Our target is a CUB domain from human CUB and sushi domain-containing protein 3. The site lies across several of its beta strands and the adjoining loops, and the binder is a nanobody of 122 residues.

Here is the target: CLSNFTAPMGTVLSPDYPEGYGNNLNCIWTIISDPGSRIHLSFNDFDLESQFDFLAVKDGDSPESPILGTFTGAEVPSHLTSNSHILRLEFQADHSMSGRGFNITYNTF

And here is the starting nanobody: QVQLVESGGGSVQPGGSLRLSCVVSGYTYIRVLTGWFRQVPGKGLEWVSGIRGDTDRTYYADSVKGRFTISQDNAKNTVYLQMNSLKPEDTAMYYCAAPLVDLSTGEPYDYWGKGTQVTVSS

Nothing here has been measured: the structures and the effects on binding all come from a prediction model. Residues are numbered sequentially along each chain, not by an antibody scheme. Each candidate makes one replacement in the template, the best binder so far.

Carrying L33Y, the binder is predicted to bind about as well as the template. In CDR1, Leu33 rests against the target's Pro8 and Met9. Tyrosine keeps Pro8, trades Met9 for Thr108 and hydrogen-bonds to the target's Asp34, which also gains a salt bridge from the binder's Arg52. Gains and losses seem to cancel, and we keep leucine.

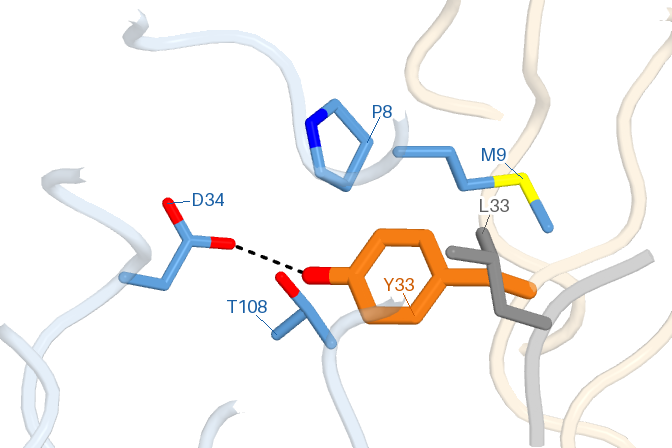
L33Y near the target's Pro8, Met9, Asp34 and Thr108, with the old side chain gray, the new one orange and target residues blue. Only one of the repeated predictions is pictured each time, with dashes for its possible hydrogen bonds; the text goes by what most predictions agree on, which may be fewer bonds.

In terms of binding, Y59I presumably makes the binder inferior to the template. Tyr59, in CDR2, lies against the target's Pro8, whereas the model finds no reliable placement with isoleucine. Aromatic rings stack well on proline, and a shorter, branched side chain may be a poor substitute.

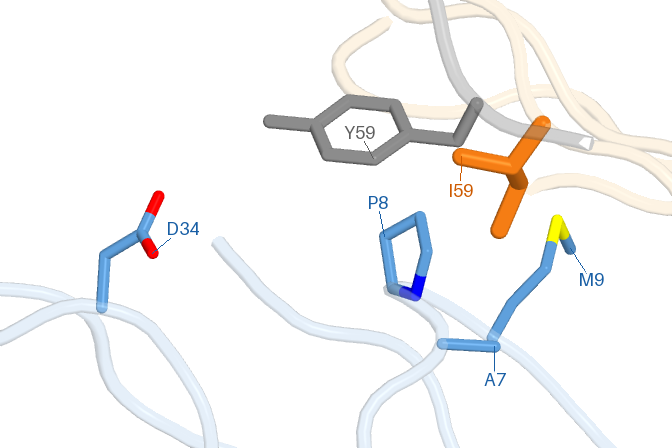
Y59I with the target's Ala7, Pro8, Met9 and Asp34.

Next is the D110F variant, whose computed binding is stronger than the template's. Asp110, in CDR3, hydrogen-bonds to the target's His40, Ser42 and Asn107; phenylalanine instead packs against Met9, Thr105 and Asn107. The binder's Trp47 gains the target's Thr11, while its Trp112 loses Thr105. Burying a charge is costly, so this patch may prefer a nonpolar cover. This becomes our template.

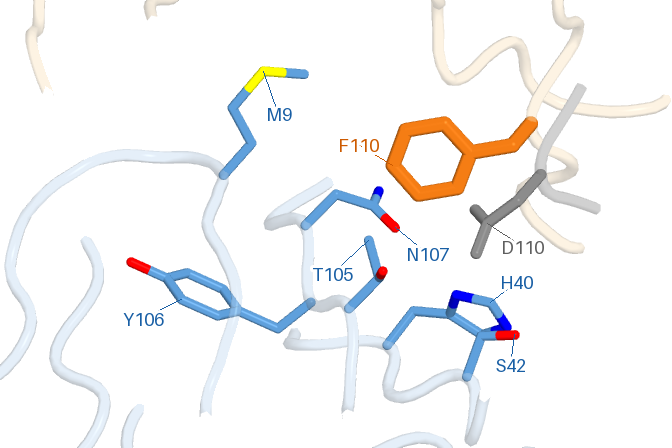
D110F with the target's Met9, His40, Ser42, Thr105 and Asn107.

The complex bearing P108S is likely looser than with the template. Pro108, in CDR3, touches the target's His40 and Phe109. Serine keeps His40, even adding a backbone hydrogen bond, but lets go of Phe109. Other contacts vanish too, including the backbone hydrogen bond from the binder's Leu45 to the target's Asn103. Proline probably supplies both packing and loop stiffness.

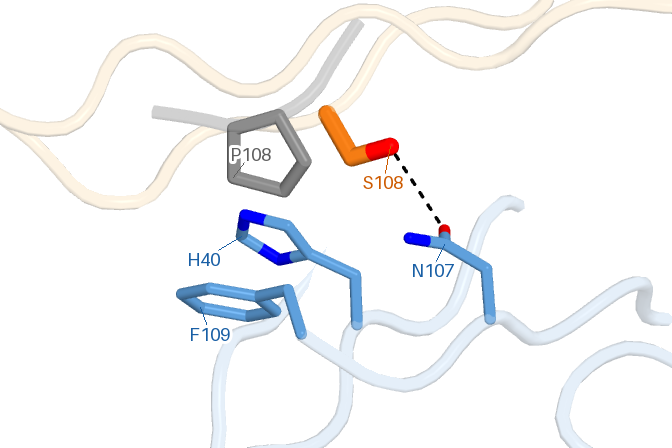
P108S with the target's His40, Asn107 and Phe109.

Following F110L, predicted affinity increases over the template's. Leucine retains the target's Thr105 and Asn107 but releases Met9, and the binder's Tyr109 now reaches the target's His79. A smaller hydrophobic side chain apparently sits more comfortably here, and we carry Leu110 forward.

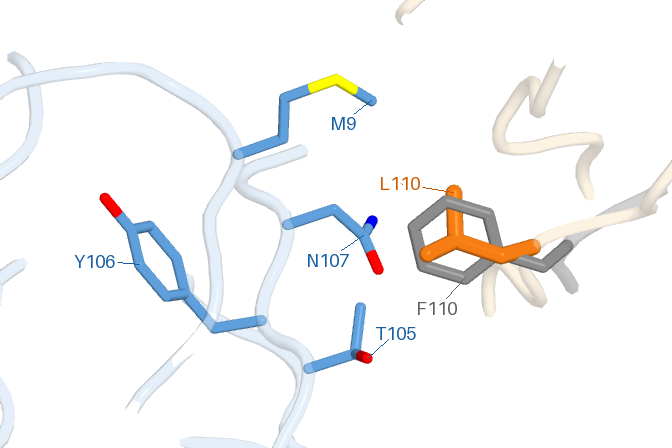
F110L with the target's Met9, Thr105, Tyr106 and Asn107.

With T34S, the binder is expected to bind less well than the template. Threonine and serine at this CDR1 position both only graze the target's Met9, so the contacts don't explain the loss.

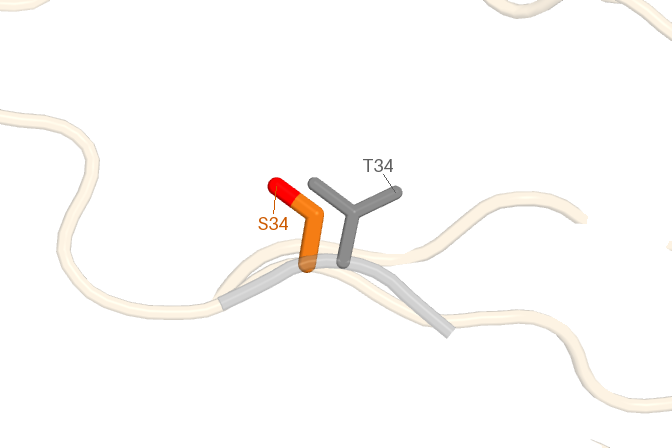
T34S, with no target residue near enough to be drawn.

As a partner for the target, the P99N binder is presumably far inferior to the template. Pro99, in CDR3, only brushes the target's Met9 and Asn107, yet with asparagine the model cannot settle on a pose. Proline restricts the backbone, so its job may be to shape the loop.

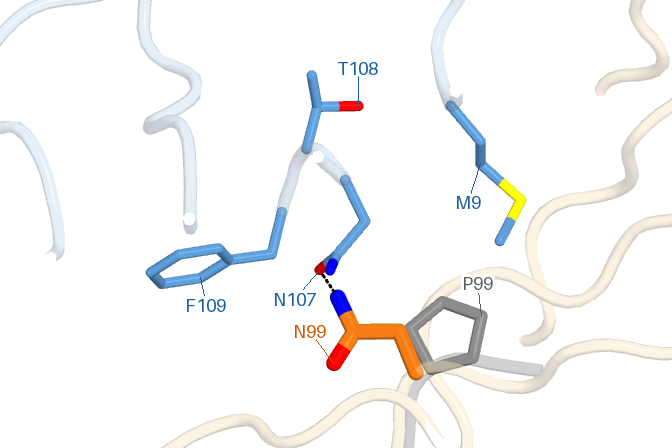
P99N with the target's Met9, Asn107, Thr108 and Phe109.

Now take A97M, whose modelled binding is far stronger than the template's. Ala97, at the base of CDR3, hardly reaches the target's Met9; methionine packs against it, plausibly filling a gap with its long, flexible side chain. The binder's Leu110 shifts from the target's Asn107 to His40, and its Tyr109 leaves His79. We adopt this as the template.

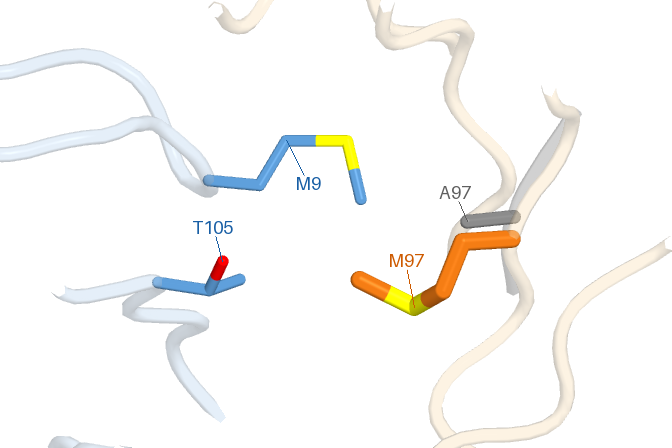
A97M with the target's Met9 and Thr105.

The complex with M97I is likely much looser than with the template. Isoleucine still contacts the target's Met9, but the framework shifts. Despite new contacts elsewhere, the binder's Lys43 loses its salt bridge to the target's Glu19, and its Leu45 swaps a backbone hydrogen bond to Asn103 for one to Thr11. Hydrophobicity alone seems insufficient, with an unbranched chain fitting better.

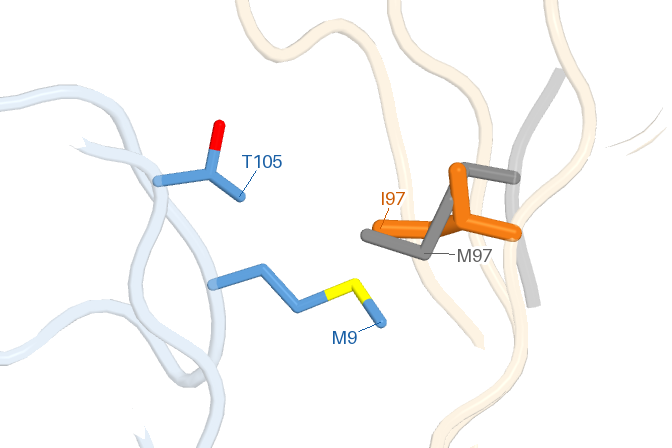
M97I with the target's Met9 and Thr105.

After E107T, computed affinity stays near the template's. The binder's Glu107, in CDR3, skims the target's His79, Thr81 and Phe109, while threonine settles against Thr81. That brings no clear gain, so glutamate stays.

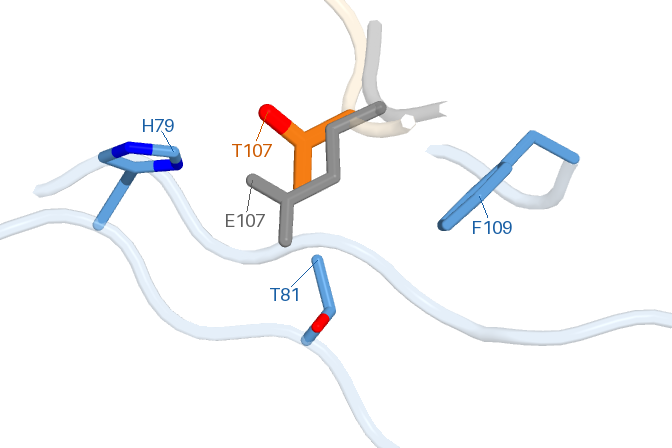
E107T with the target's His79, Thr81 and Phe109.

Carrying P99D, the binder is predicted to be greatly impaired relative to the template. Here Pro99 packs against the target's Asn107. Aspartate keeps that contact and adds hydrogen bonds to His40 and Asn107, but the framework's links to Glu19 and Asn103 break. The new bonds apparently cannot pay for losing proline.

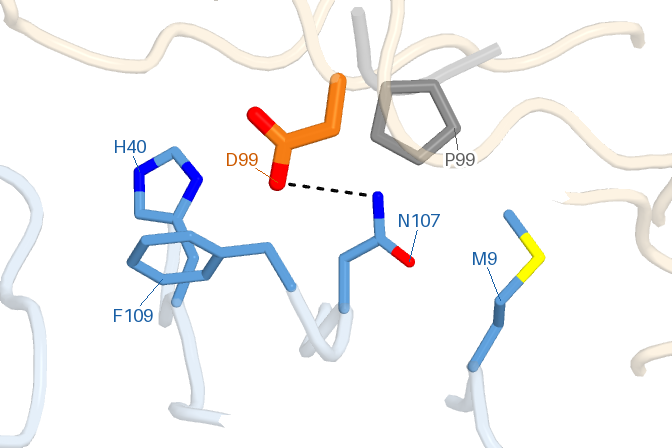
P99D with the target's Met9, His40, Asn107 and Phe109.

For binding the target, L33W presumably leaves the binder far behind the template. Like leucine, tryptophan touches the target's Pro8 and Met9, but the binder's Trp47 loses Thr11. Tyrosine was tolerated in an earlier template, so the larger double ring may exceed the room available.

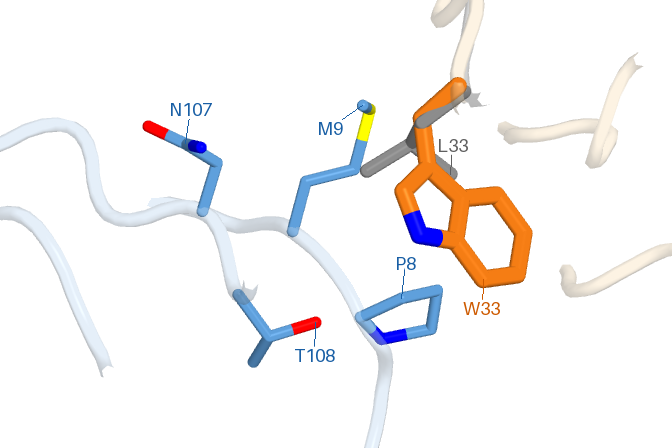
L33W with the target's Pro8, Met9, Asn107 and Thr108.

We turn to G106L, whose predicted binding is on par with the template's. Gly106, in CDR3, is barely within reach of the target's Phe109, and leucine merely grazes that residue and Arg38. The position looks peripheral, and we keep glycine.

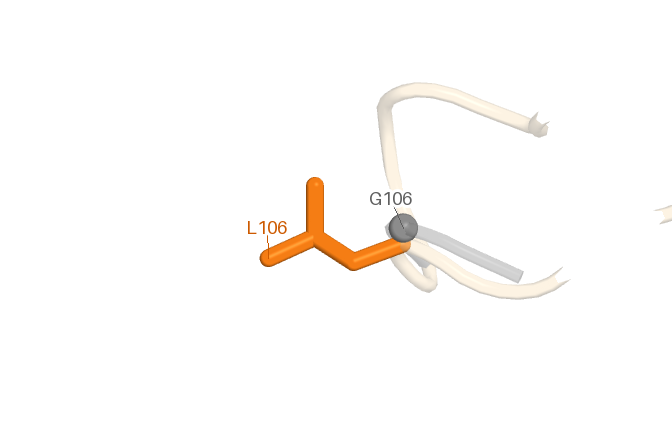
G106L, with no target residue close enough to appear.

The complex bearing Y109G is likely far looser than with the template. Neither the binder's Tyr109 nor the glycine holds a lasting contact with the target, so the interface offers no direct explanation. Perhaps the ring supports CDR3, which glycine would leave floppy.

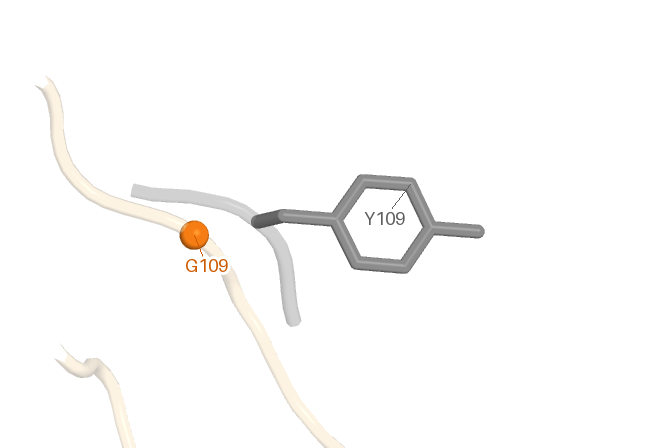
Y109G, with no target residue in drawing range.

Following G50L, modelled affinity falls sharply from the template's. Gly50, in CDR2, scarcely meets the target's Met9. Leucine presses against Pro8 and Met9, but the binder's Phe37 and Trp47 both lose the target's Thr11. The added bulk probably wedges the surfaces apart.

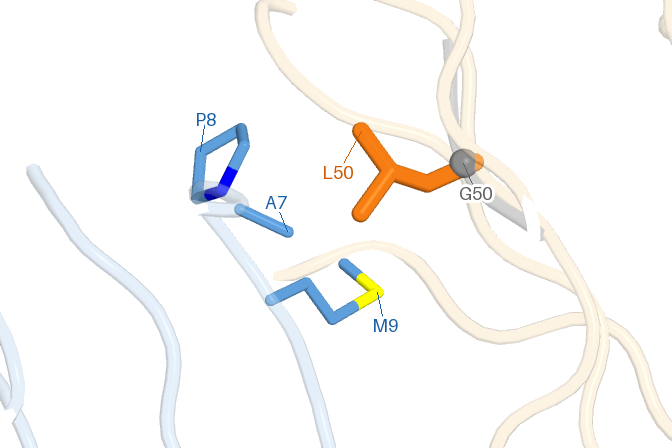
G50L with the target's Ala7, Pro8 and Met9.

With G35L, the binder is expected to bind far more weakly than the template. Gly35, in CDR1, also lies just at the edge of the target's Met9, and leucine yields no trustworthy pose. There may simply be no room for such a side chain.

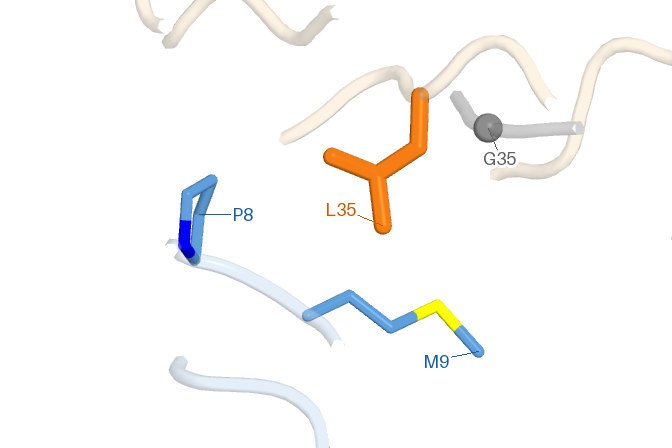
G35L with the target's Pro8 and Met9.

In binding terms, G106R presumably leaves the binder level with the template. Where glycine skims the target's Phe109, arginine skims Phe109 and Arg38, and the binder's Glu107 gains a hydrogen bond to the target's His79. Charge seems to matter as little here as grease, and the template stands.

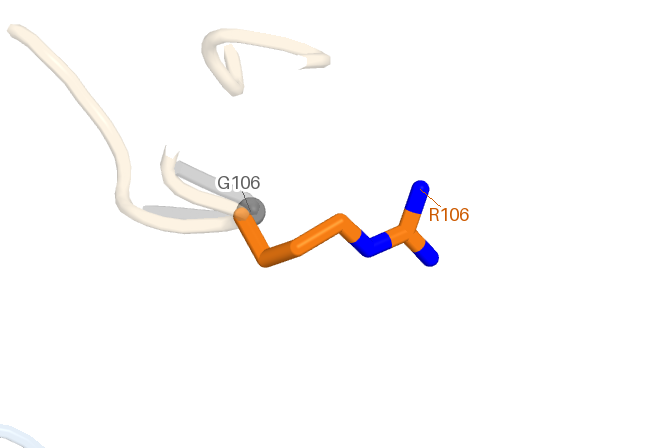
G106R, with no target residue near enough to be shown.

Consider L110F, whose computed binding is far weaker than the template's. Phenylalanine keeps leucine's contact with the target's His40 and adds Asn107. However, the binder's Pro99 loses Asn107, and its Phe37 and Trp47 lose Thr11. The ring outdid aspartate earlier, but it seems too bulky for the best fit, perhaps especially with Met97 present.

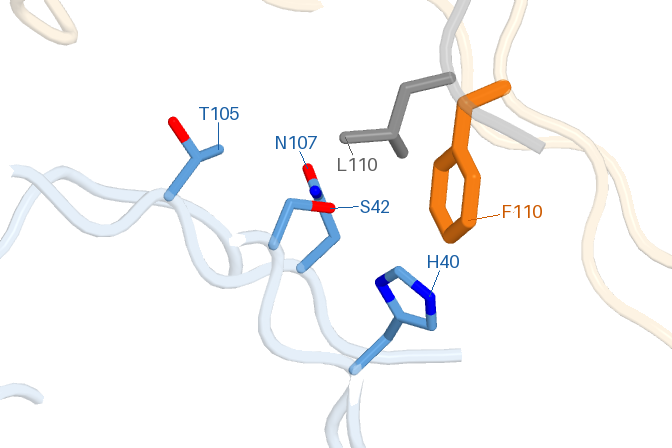
L110F with the target's His40, Ser42, Thr105 and Asn107.

After P99E, predicted affinity drops far below the template's. Proline's packing on the target's Asn107 gives way to glancing contacts with Asn107, Thr108 and Phe109, and the binder's Trp47 loses Thr11. As with asparagine and aspartate, a polar residue seems unable to replace proline's shape and rigidity.

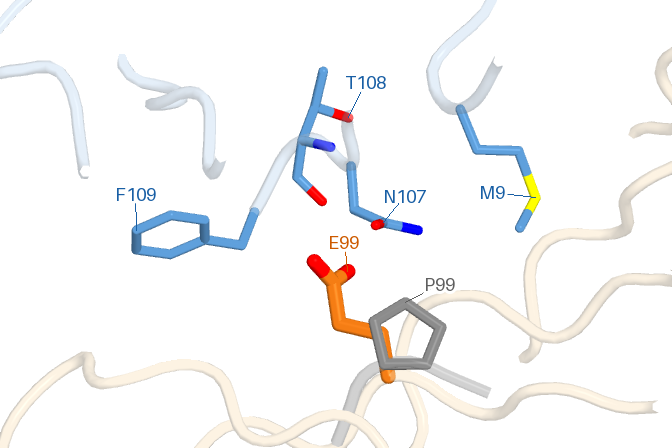
P99E with the target's Met9, Asn107, Thr108 and Phe109.

The best design overall is therefore A97M/D110L. It is predicted to bind far better than the starting nanobody, with a confidently modelled interface.

Here is its sequence: QVQLVESGGGSVQPGGSLRLSCVVSGYTYIRVLTGWFRQVPGKGLEWVSGIRGDTDRTYYADSVKGRFTISQDNAKNTVYLQMNSLKPEDTAMYYCMAPLVDLSTGEPYLYWGKGTQVTVSS

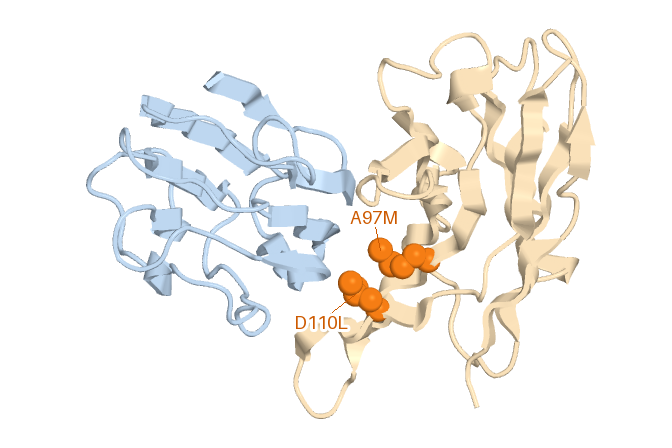
The whole final complex, with the target pale blue, the binder pale orange and the side chains changed by A97M/D110L as orange spheres.

So what does this target want? The predictions favor a snug, largely nonpolar surround for its Pro8 and Met9, supplied by the binder's Leu33, Phe37, Trp47, Tyr59 and Met97. They prefer long, unbranched methionine at 97, an aromatic ring at 59, and glycines left in place at 35 and 50. The binder's framework also ties down the target's Thr11, Glu19 and Asn103, through Phe37, Trp47, Lys43 and Leu45.

Over the target's His40, Asn107 and Phe109, the predictions favor hydrophobic CDR3 residues: leucine at 110 and prolines at 99 and 108, alongside Val101. The binder's Thr34 and Tyr109 are worth keeping despite little direct contact, while its positions 106 and 107 tolerate the changes tried. Avoid polar substitutes for those prolines, branching at 97, tryptophan at 33, and extra bulk that gains a local contact while pulling the framework off the target's Thr11.